Q: The target is the bacterial protein GrpE: MVTAERDKLKDQLLRTLADFDNYRKRSKRDEQDAKHRGREDVLRELLPVFDNLERAATYAKTGADTKAIAEGVVMVLKLFDDTIGRLGGQRLRPVGQPFDPNVHEAIQQVESAEHAAGIVAIELVPGYQLGERLLRPAMVAVSKGAPAPAPSSDDDSNAN

The starting minibinder is: MSLLERFRELLEEGDMRALFQARYELIMAGIEPTEEELAAYKEIRRRHMRENYGMKEDPYAAY

In silico complex, binder last:
């Protein structure tokens, strides 16, 4: 009687361990499949961006004038921006905003008549988010405020 | 503790958010660390950007 109960409990344990192991293996496979599908989705969305970049390069090779090449590059940049948006991403818009250490990295300060002290004056490297996750910070120059009244014309020159 | 002393401590502690904030405060106050301290900061920043954001080349590394 005790031996029969022990054997029943052993069989239940072995079955539970097998079920757990099968669940673990399926869970791992599902994770890898989702990771691969995510990569595929991003690559498929980027293919039109690469196609249009190749078209711009073809313009350069065939002697298109500088204006035509520049227009092609601007269109590729807009298409990339739209593609990022479709994937759930956003380019940060730091210029004119208060400096935010969570999403900006300050490189230096600059004098600016347009932006108050502590406001981002220049975007040096664009930053991006994916949903709530920062992909990379924007690297910026932060305004020190307006310059003192200028005694000479050389005070116009910007410093970085 | 001064802004510069805080920055120096954070260079050694490795708290990245606090270090970046301390650098910003130095920049806005017009206080310059030594060239050696700035180089150390830039190396820590480069490593952080590479490890956390995949930035293998940084066109603003001279800053």
């Amino acid at each position: 009687m005790v031996t029969a109960e022990r054997d029943k409990l052993k069989d239940q344990l072995l079955r539970t361990l097998a079920d757990f192991d099968n669940y673990r293996k399926r869970s791992k496979r599902d994770e890898q499949d989702a990771k691969h599908r995510g990569r595929e989705d991003v690559l498929r969305e980027l293919l039109p961006v690469f196609d249009n970049l190749e078209r711009a390069a073809t313009y350069a090779k065939t002697g298109a004038d500088t204006k035509a090449i520049a227009e092609g590059v601007v269109m590729v940049l807009k298409l990339f921006d739209d593609t990022i948006g479709r994937l759930g991403g956003q380019r940060l818009r730091p210029v004119g905003q208060p400096f935010d250490p969570n999403v900006h990295e300050a490189i230096q300060q600059v004098e600016s008549a347009e932006h108050a002290a502590g406001i981002v004056a220049i975007e040096l490297v664009p930053g991006y988010q994916l949903g709530e996750r920062l992909l990379r910070p924007a690297m910026v120059a932060v305004s020190k405020g307006a310059p003192a009244p200028a005694p000479s014309s050389d005070d116009d020159s910007n410093a970085n | 503790m001064s802004l510069l002393e805080r920055f120096r401590e954070l260079l050694e502690e490795g708290d990245m958010r606090a270090l970046f904030q301390a650098r910003y405060e130095l920049i806005m106050a017009g206080i310059e660390p030594t060239e050696e301290e700035l180089a150390a900061y830039k190396e820590i920043r480069r490593r952080h950007m590479r490890e956390n954001y995949g930035m293998k080349e940084d066109p603003y590394a001279a800053y």

Where do they meet?

A: On a patch of target strands and loops. The binder's second helix lies against GrpE's Phe99, Ala106 to Gln109 and Val142. Its third helix reaches Glu105 and Leu134 to Pro137, and its tail reaches Leu124 and Val125. All structures and binding changes here are computed, not measured.

Q: The first step pairs F20Y with Y53F. The binder's Phe20 grazes GrpE's Glu105, and Tyr53 rests on Leu134 to Pro137. Would this hurt the binder's grip?

A: No, the predicted grip improves, and this becomes the baseline. Tyr20 lies against the target's Pro101, Glu105 and Pro137, while Phe53 keeps the same neighbours. Either change could be responsible.

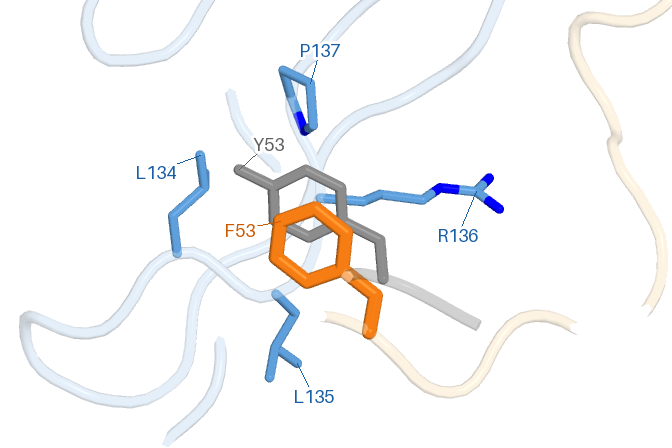
Y53F beside GrpE's Leu134 to Pro137, with the old side chain gray, the new one orange and target residues blue. Only one of the repeated predictions is pictured each time, with dashes for its possible hydrogen bonds; the text counts only contacts that most of the models share.

Q: Does Y20I, replacing that new tyrosine, disrupt association?

A: No, predicted association is about the same, so the baseline stays. Isoleucine keeps the target's Pro101 and Glu105 but loses Pro137, a contact that seems dispensable here.

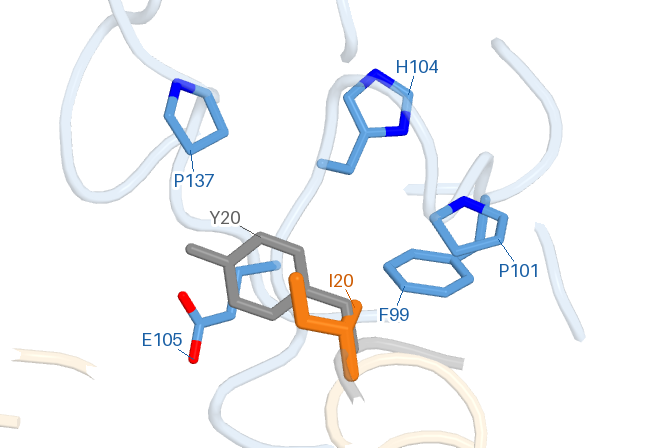
Y20I near GrpE's Pro101, Glu105 and Pro137.

Q: S2T alters a loop residue with no steady target contact, and Y20R replaces the same tyrosine. How well does this version bind?

A: Probably better, and both carry forward. Thr2 stays uninvolved, while Arg20 hydrogen-bonds to the target's Pro101 backbone and lies against Glu105. A positive charge beside that acid plausibly helps, though the changes are not separated.

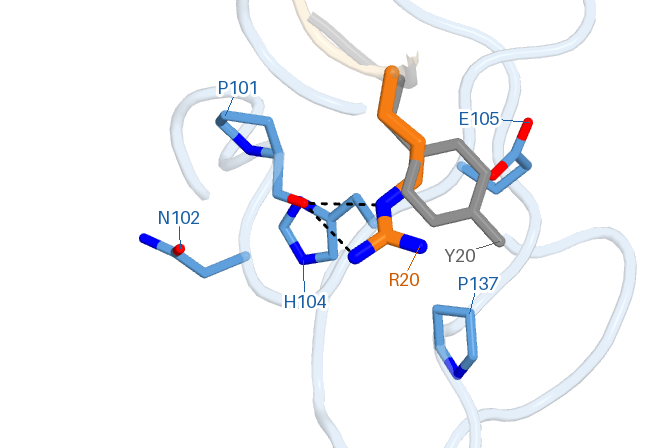
Y20R near GrpE's Pro101 and Glu105.

Q: R20K swaps that arginine, and I27V shortens a second-helix residue touching GrpE's Ala106 to Gln109. Up, down or flat?

A: Sharply down, in the prediction. Lys20 bonds to the target's Pro101 and His104 backbones. Val27 keeps the backbone hydrogen bond to Gln109 but loses Ala106. Poorer filling there, or losing arginine's broad tip, could be the cost.

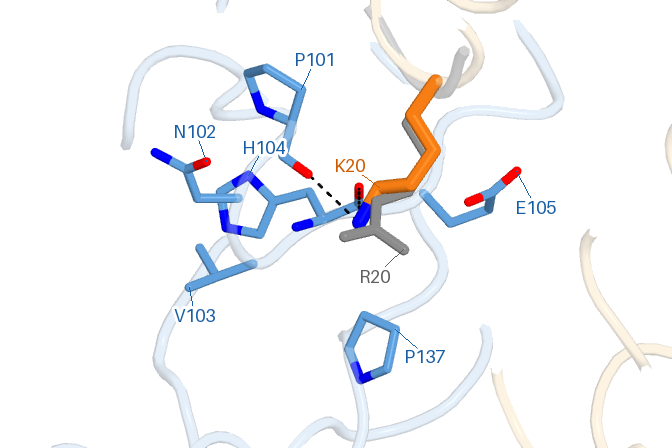
R20K near GrpE's Pro101, His104 and Glu105.

Q: Now R20K comes with R17Q. The binder's Arg17 touches GrpE's Pro101 and hydrogen-bonds to Asn102. Would the grip suffer?

A: Yes, predicted binding weakens greatly. Gln17 keeps the hydrogen bond but no longer nestles against either residue, while Lys20 retains arginine's contacts. Two large losses sharing lysine cast suspicion on it without isolating it.

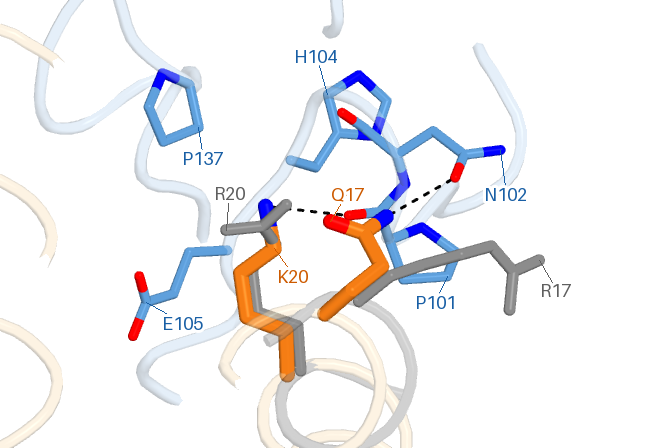
R20K and R17Q near GrpE's Pro101, Asn102 and Glu105.

Q: His48, in the binder's third helix, has no lasting target contact. Does H48D disrupt association?

A: No, association is predicted to improve, making this the baseline. Asp48 makes no steady contact either. The binder's Tyr60 gains GrpE's Glu105 while two other contacts lapse, so the benefit may be indirect.

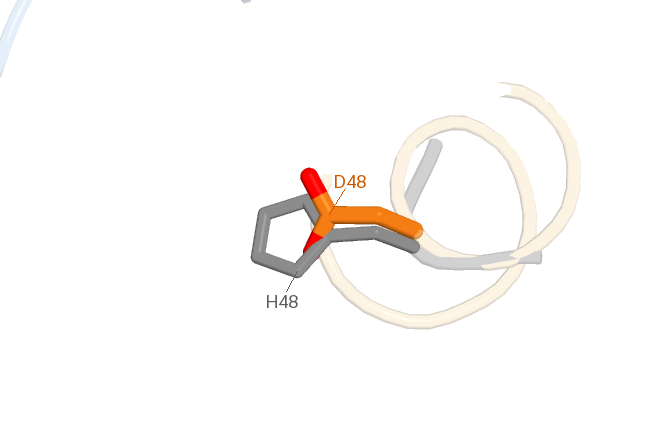
H48D, with no target residue close enough to draw.

Q: The binder's Tyr24, in the second helix, covers GrpE's Phe99, Ala106 and Val142. After Y24K, how well does it bind?

A: Probably far less well. Lysine reaches the same three residues, but a thin, charged chain is likely a poor substitute for a ring on this greasy surface.

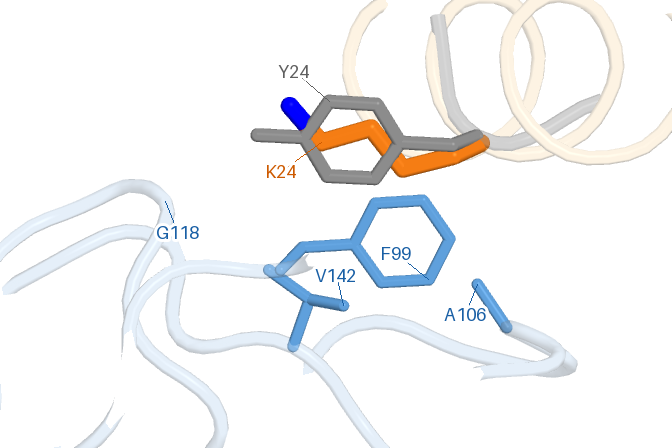
Y24K near GrpE's Phe99, Ala106 and Val142.

Q: Pro59, in the binder's tail, leans on GrpE's Arg136. Is P59L up, down or flat?

A: Down, as modelled. Leucine touches the target's Val125 instead, and the binder's Tyr60 loses Glu105. Proline's rigidity may help position the tail.

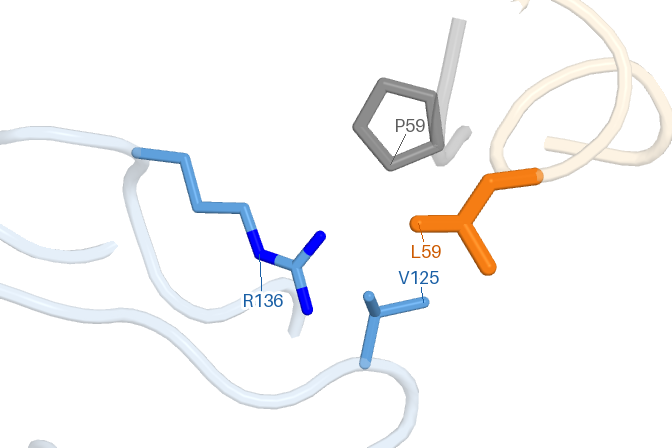
P59L near GrpE's Val125 and Arg136.

Q: E57I and A62Q alter tail residues that make no steady target contact. Would they loosen the grip?

A: Yes, binding is expected to weaken. Neither new side chain engages GrpE, and the binder's Tyr60 again loses Glu105. The contacts offer little further explanation.

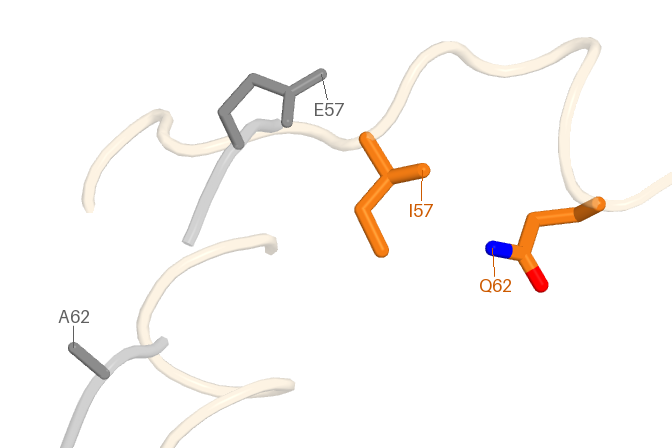
E57I and A62Q, with the old binder laid onto the new pose and no target residue close enough to draw.

Q: I27V, at the residue against GrpE's Ala106 to Gln109, now joins R45Y. Arg45, in the binder's third helix, forms a salt bridge with Glu105. Is association disrupted?

A: Yes, severely, the prediction says. Val27 again loses the target's Ala106. Tyr45 touches Glu105, Pro137 and Met139 but cannot supply the charge pair. Either loss could matter.

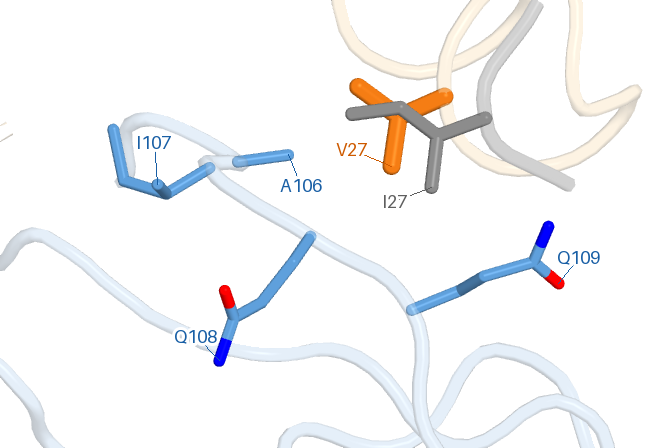
I27V near GrpE's Ala106 to Gln109.

Q: R20Q replaces the arginine bonded to GrpE's Pro101, and Y63H replaces the terminal tyrosine lying on Ile107, Leu124, Val125 and Met139. How does binding fare?

A: It is probably weaker. Gln20 hydrogen-bonds to the target's Glu105 instead, and the binder's Arg17 loses its bond to Asn102. The smaller His63 gives up Leu124 and Val125. Both regions may contribute.

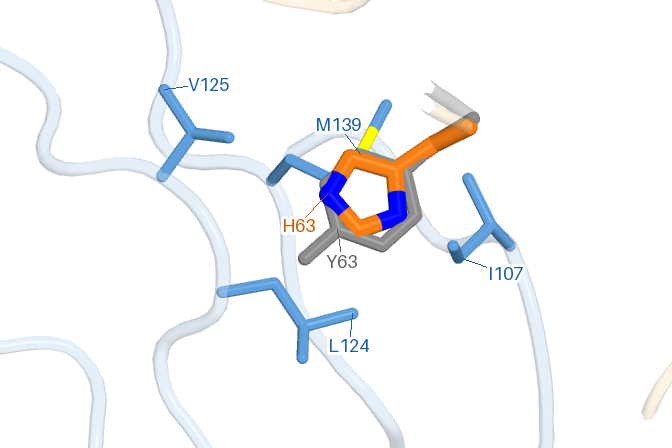
Y63H near GrpE's Ile107, Leu124, Val125 and Met139.

Q: What about E57I alone, at that tail position without steady contacts: up, down or flat?

A: Predicted flat, so it is not kept. Ile57 stays clear of GrpE. This points to A62Q, or the combination, as the source of the earlier drop.

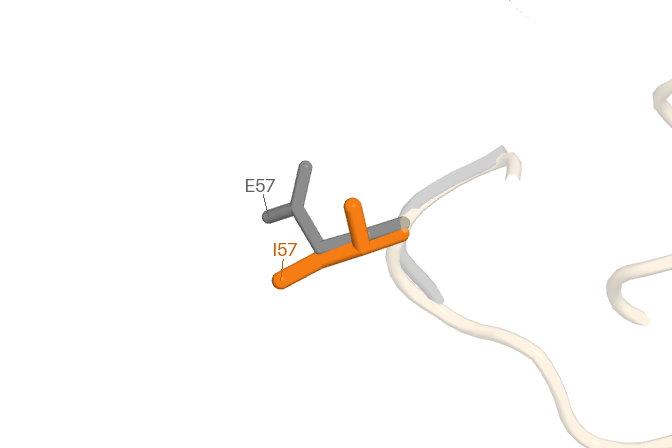
E57I, with no target residue close enough to draw.

Q: The binder's Met55, in the tail, touches GrpE's Arg136, and Tyr63 covers Ile107, Leu124, Val125 and Met139. Would M55W with Y63M hurt the grip?

A: No, modelled binding holds about steady, and the baseline stands. Trp55 adds a hydrogen bond to the target's Leu135 backbone, while Met63 keeps only Val125 and Met139. A gain may offset a loss, or neither may matter much.

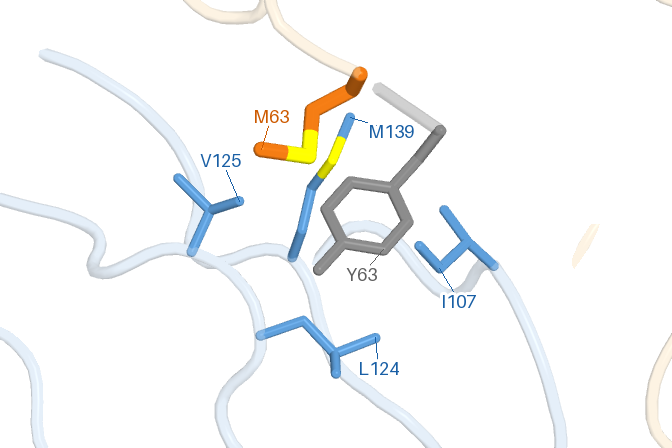
Y63M near GrpE's Ile107, Leu124, Val125 and Met139.

Q: M16F alters a second-helix residue that only brushes GrpE's Glu105, and R20H replaces the arginine bonded to Pro101. Do they disrupt association?

A: Yes, the computed loss is large. Phe16 remains marginal. His20 hydrogen-bonds to the target's Glu105 and Ala106 backbone, but the binder's Arg17 and Gln21 both lose Pro101. The new bonds may come at the expense of the fit along that loop.

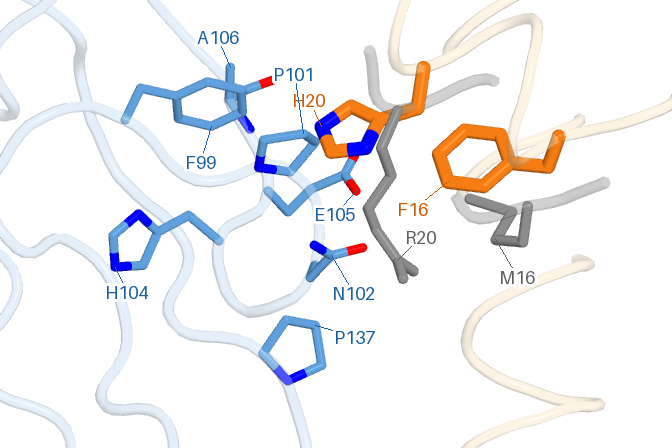
R20H and M16F near GrpE's Pro101, Asn102, Glu105 and Ala106.

Q: F53Y restores the original tyrosine at the ring lying on GrpE's Leu134 to Pro137. How well does that bind?

A: Probably less well. The ring keeps its neighbours, but the binder's Pro59 and Tyr60 each lose a contact. The hydroxyl seems unwelcome on this largely nonpolar patch, suggesting that Y53F helped in the first step.

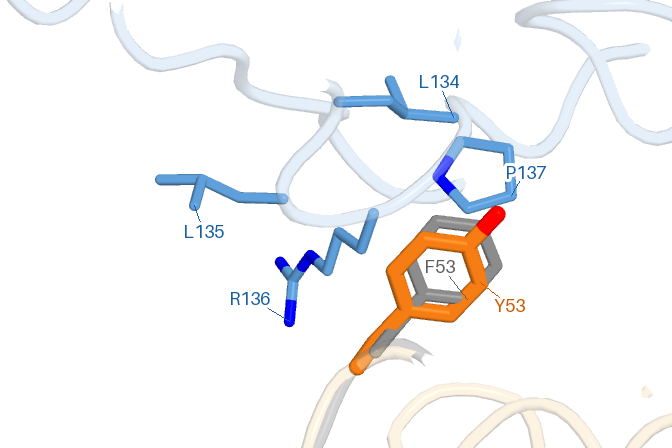
F53Y near GrpE's Leu134 to Pro137.

Q: R45E reverses the charge paired with GrpE's Glu105, and F53M removes the ring on Leu134 to Pro137. Up, down or flat?

A: Down, by prediction. Glu45 puts a negative charge beside the target's Glu105, and Met53 has no steady contact. Repulsion and lost packing are both plausible causes.

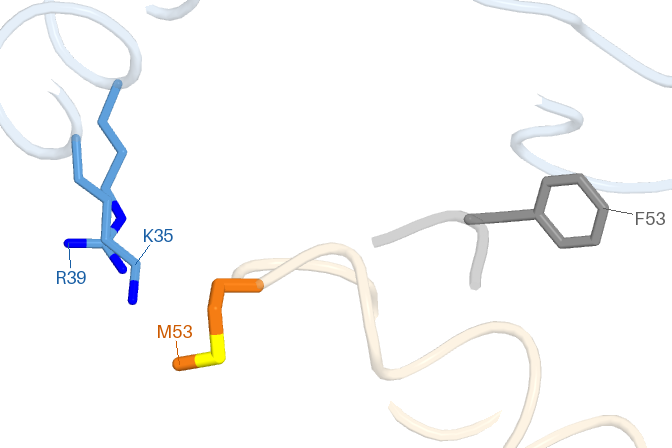
F53M, with the old binder laid onto the new pose and GrpE's Lys35 and Arg39 drawn.

Q: Ala18, in the binder's second helix, has no stable contact with GrpE. Would A18L hurt the grip?

A: No, expected binding is about unchanged, and the baseline stays. Leucine does not engage the target either, so its extra bulk apparently adds nothing.

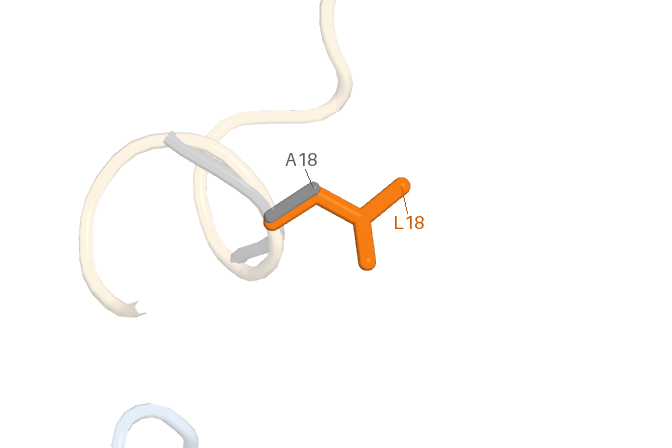
A18L, with no target residue close enough to draw.

Q: Which design comes out best?

A: The baseline set by H48D: MTLLERFRELLEEGDMRALRQARYELIMAGIEPTEEELAAYKEIRRRDMRENFGMKEDPYAAY

It carries S2T, F20R, H48D and Y53F. Its predicted binding is far better than the start's, with a confidently modelled interface.

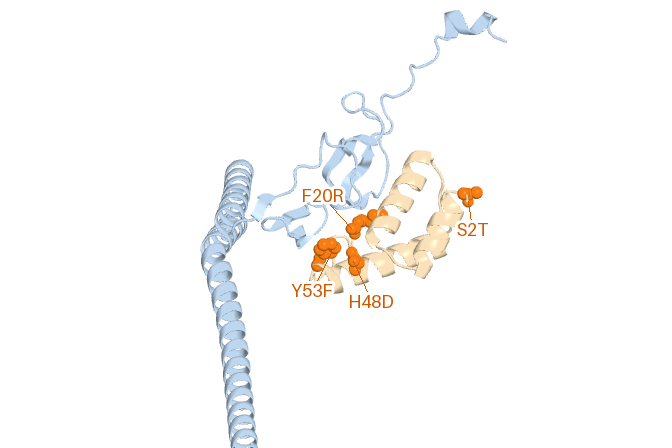
The final complex, with GrpE pale blue, the binder pale orange and the changed side chains as orange spheres.

Q: So what does this target want from a binder?

A: The predictions favor nonpolar cover: a ring at binder position 24 over GrpE's Phe99, Ala106 and Val142, and phenylalanine rather than tyrosine at 53 against Leu134 to Pro137. They also favor proline at 59 and aspartate at 48, perhaps for indirect reasons.

The evidence from paired changes is less certain. It favors isoleucine at 27 to reach the target's Ala106, arginines at 17 and 20 along the Pro101 loop, and arginine at 45 to pair with Glu105. In the tail, the binder's Tyr60 and Tyr63 cover Val125 and Met139, though 63 may tolerate methionine.

The changes to avoid are lysine at 24 and probably lysine or histidine at 20, valine at 27 and an acid facing Glu105. Adding greasy side chains away from the target, as at 18 or 57, brings no predicted gain.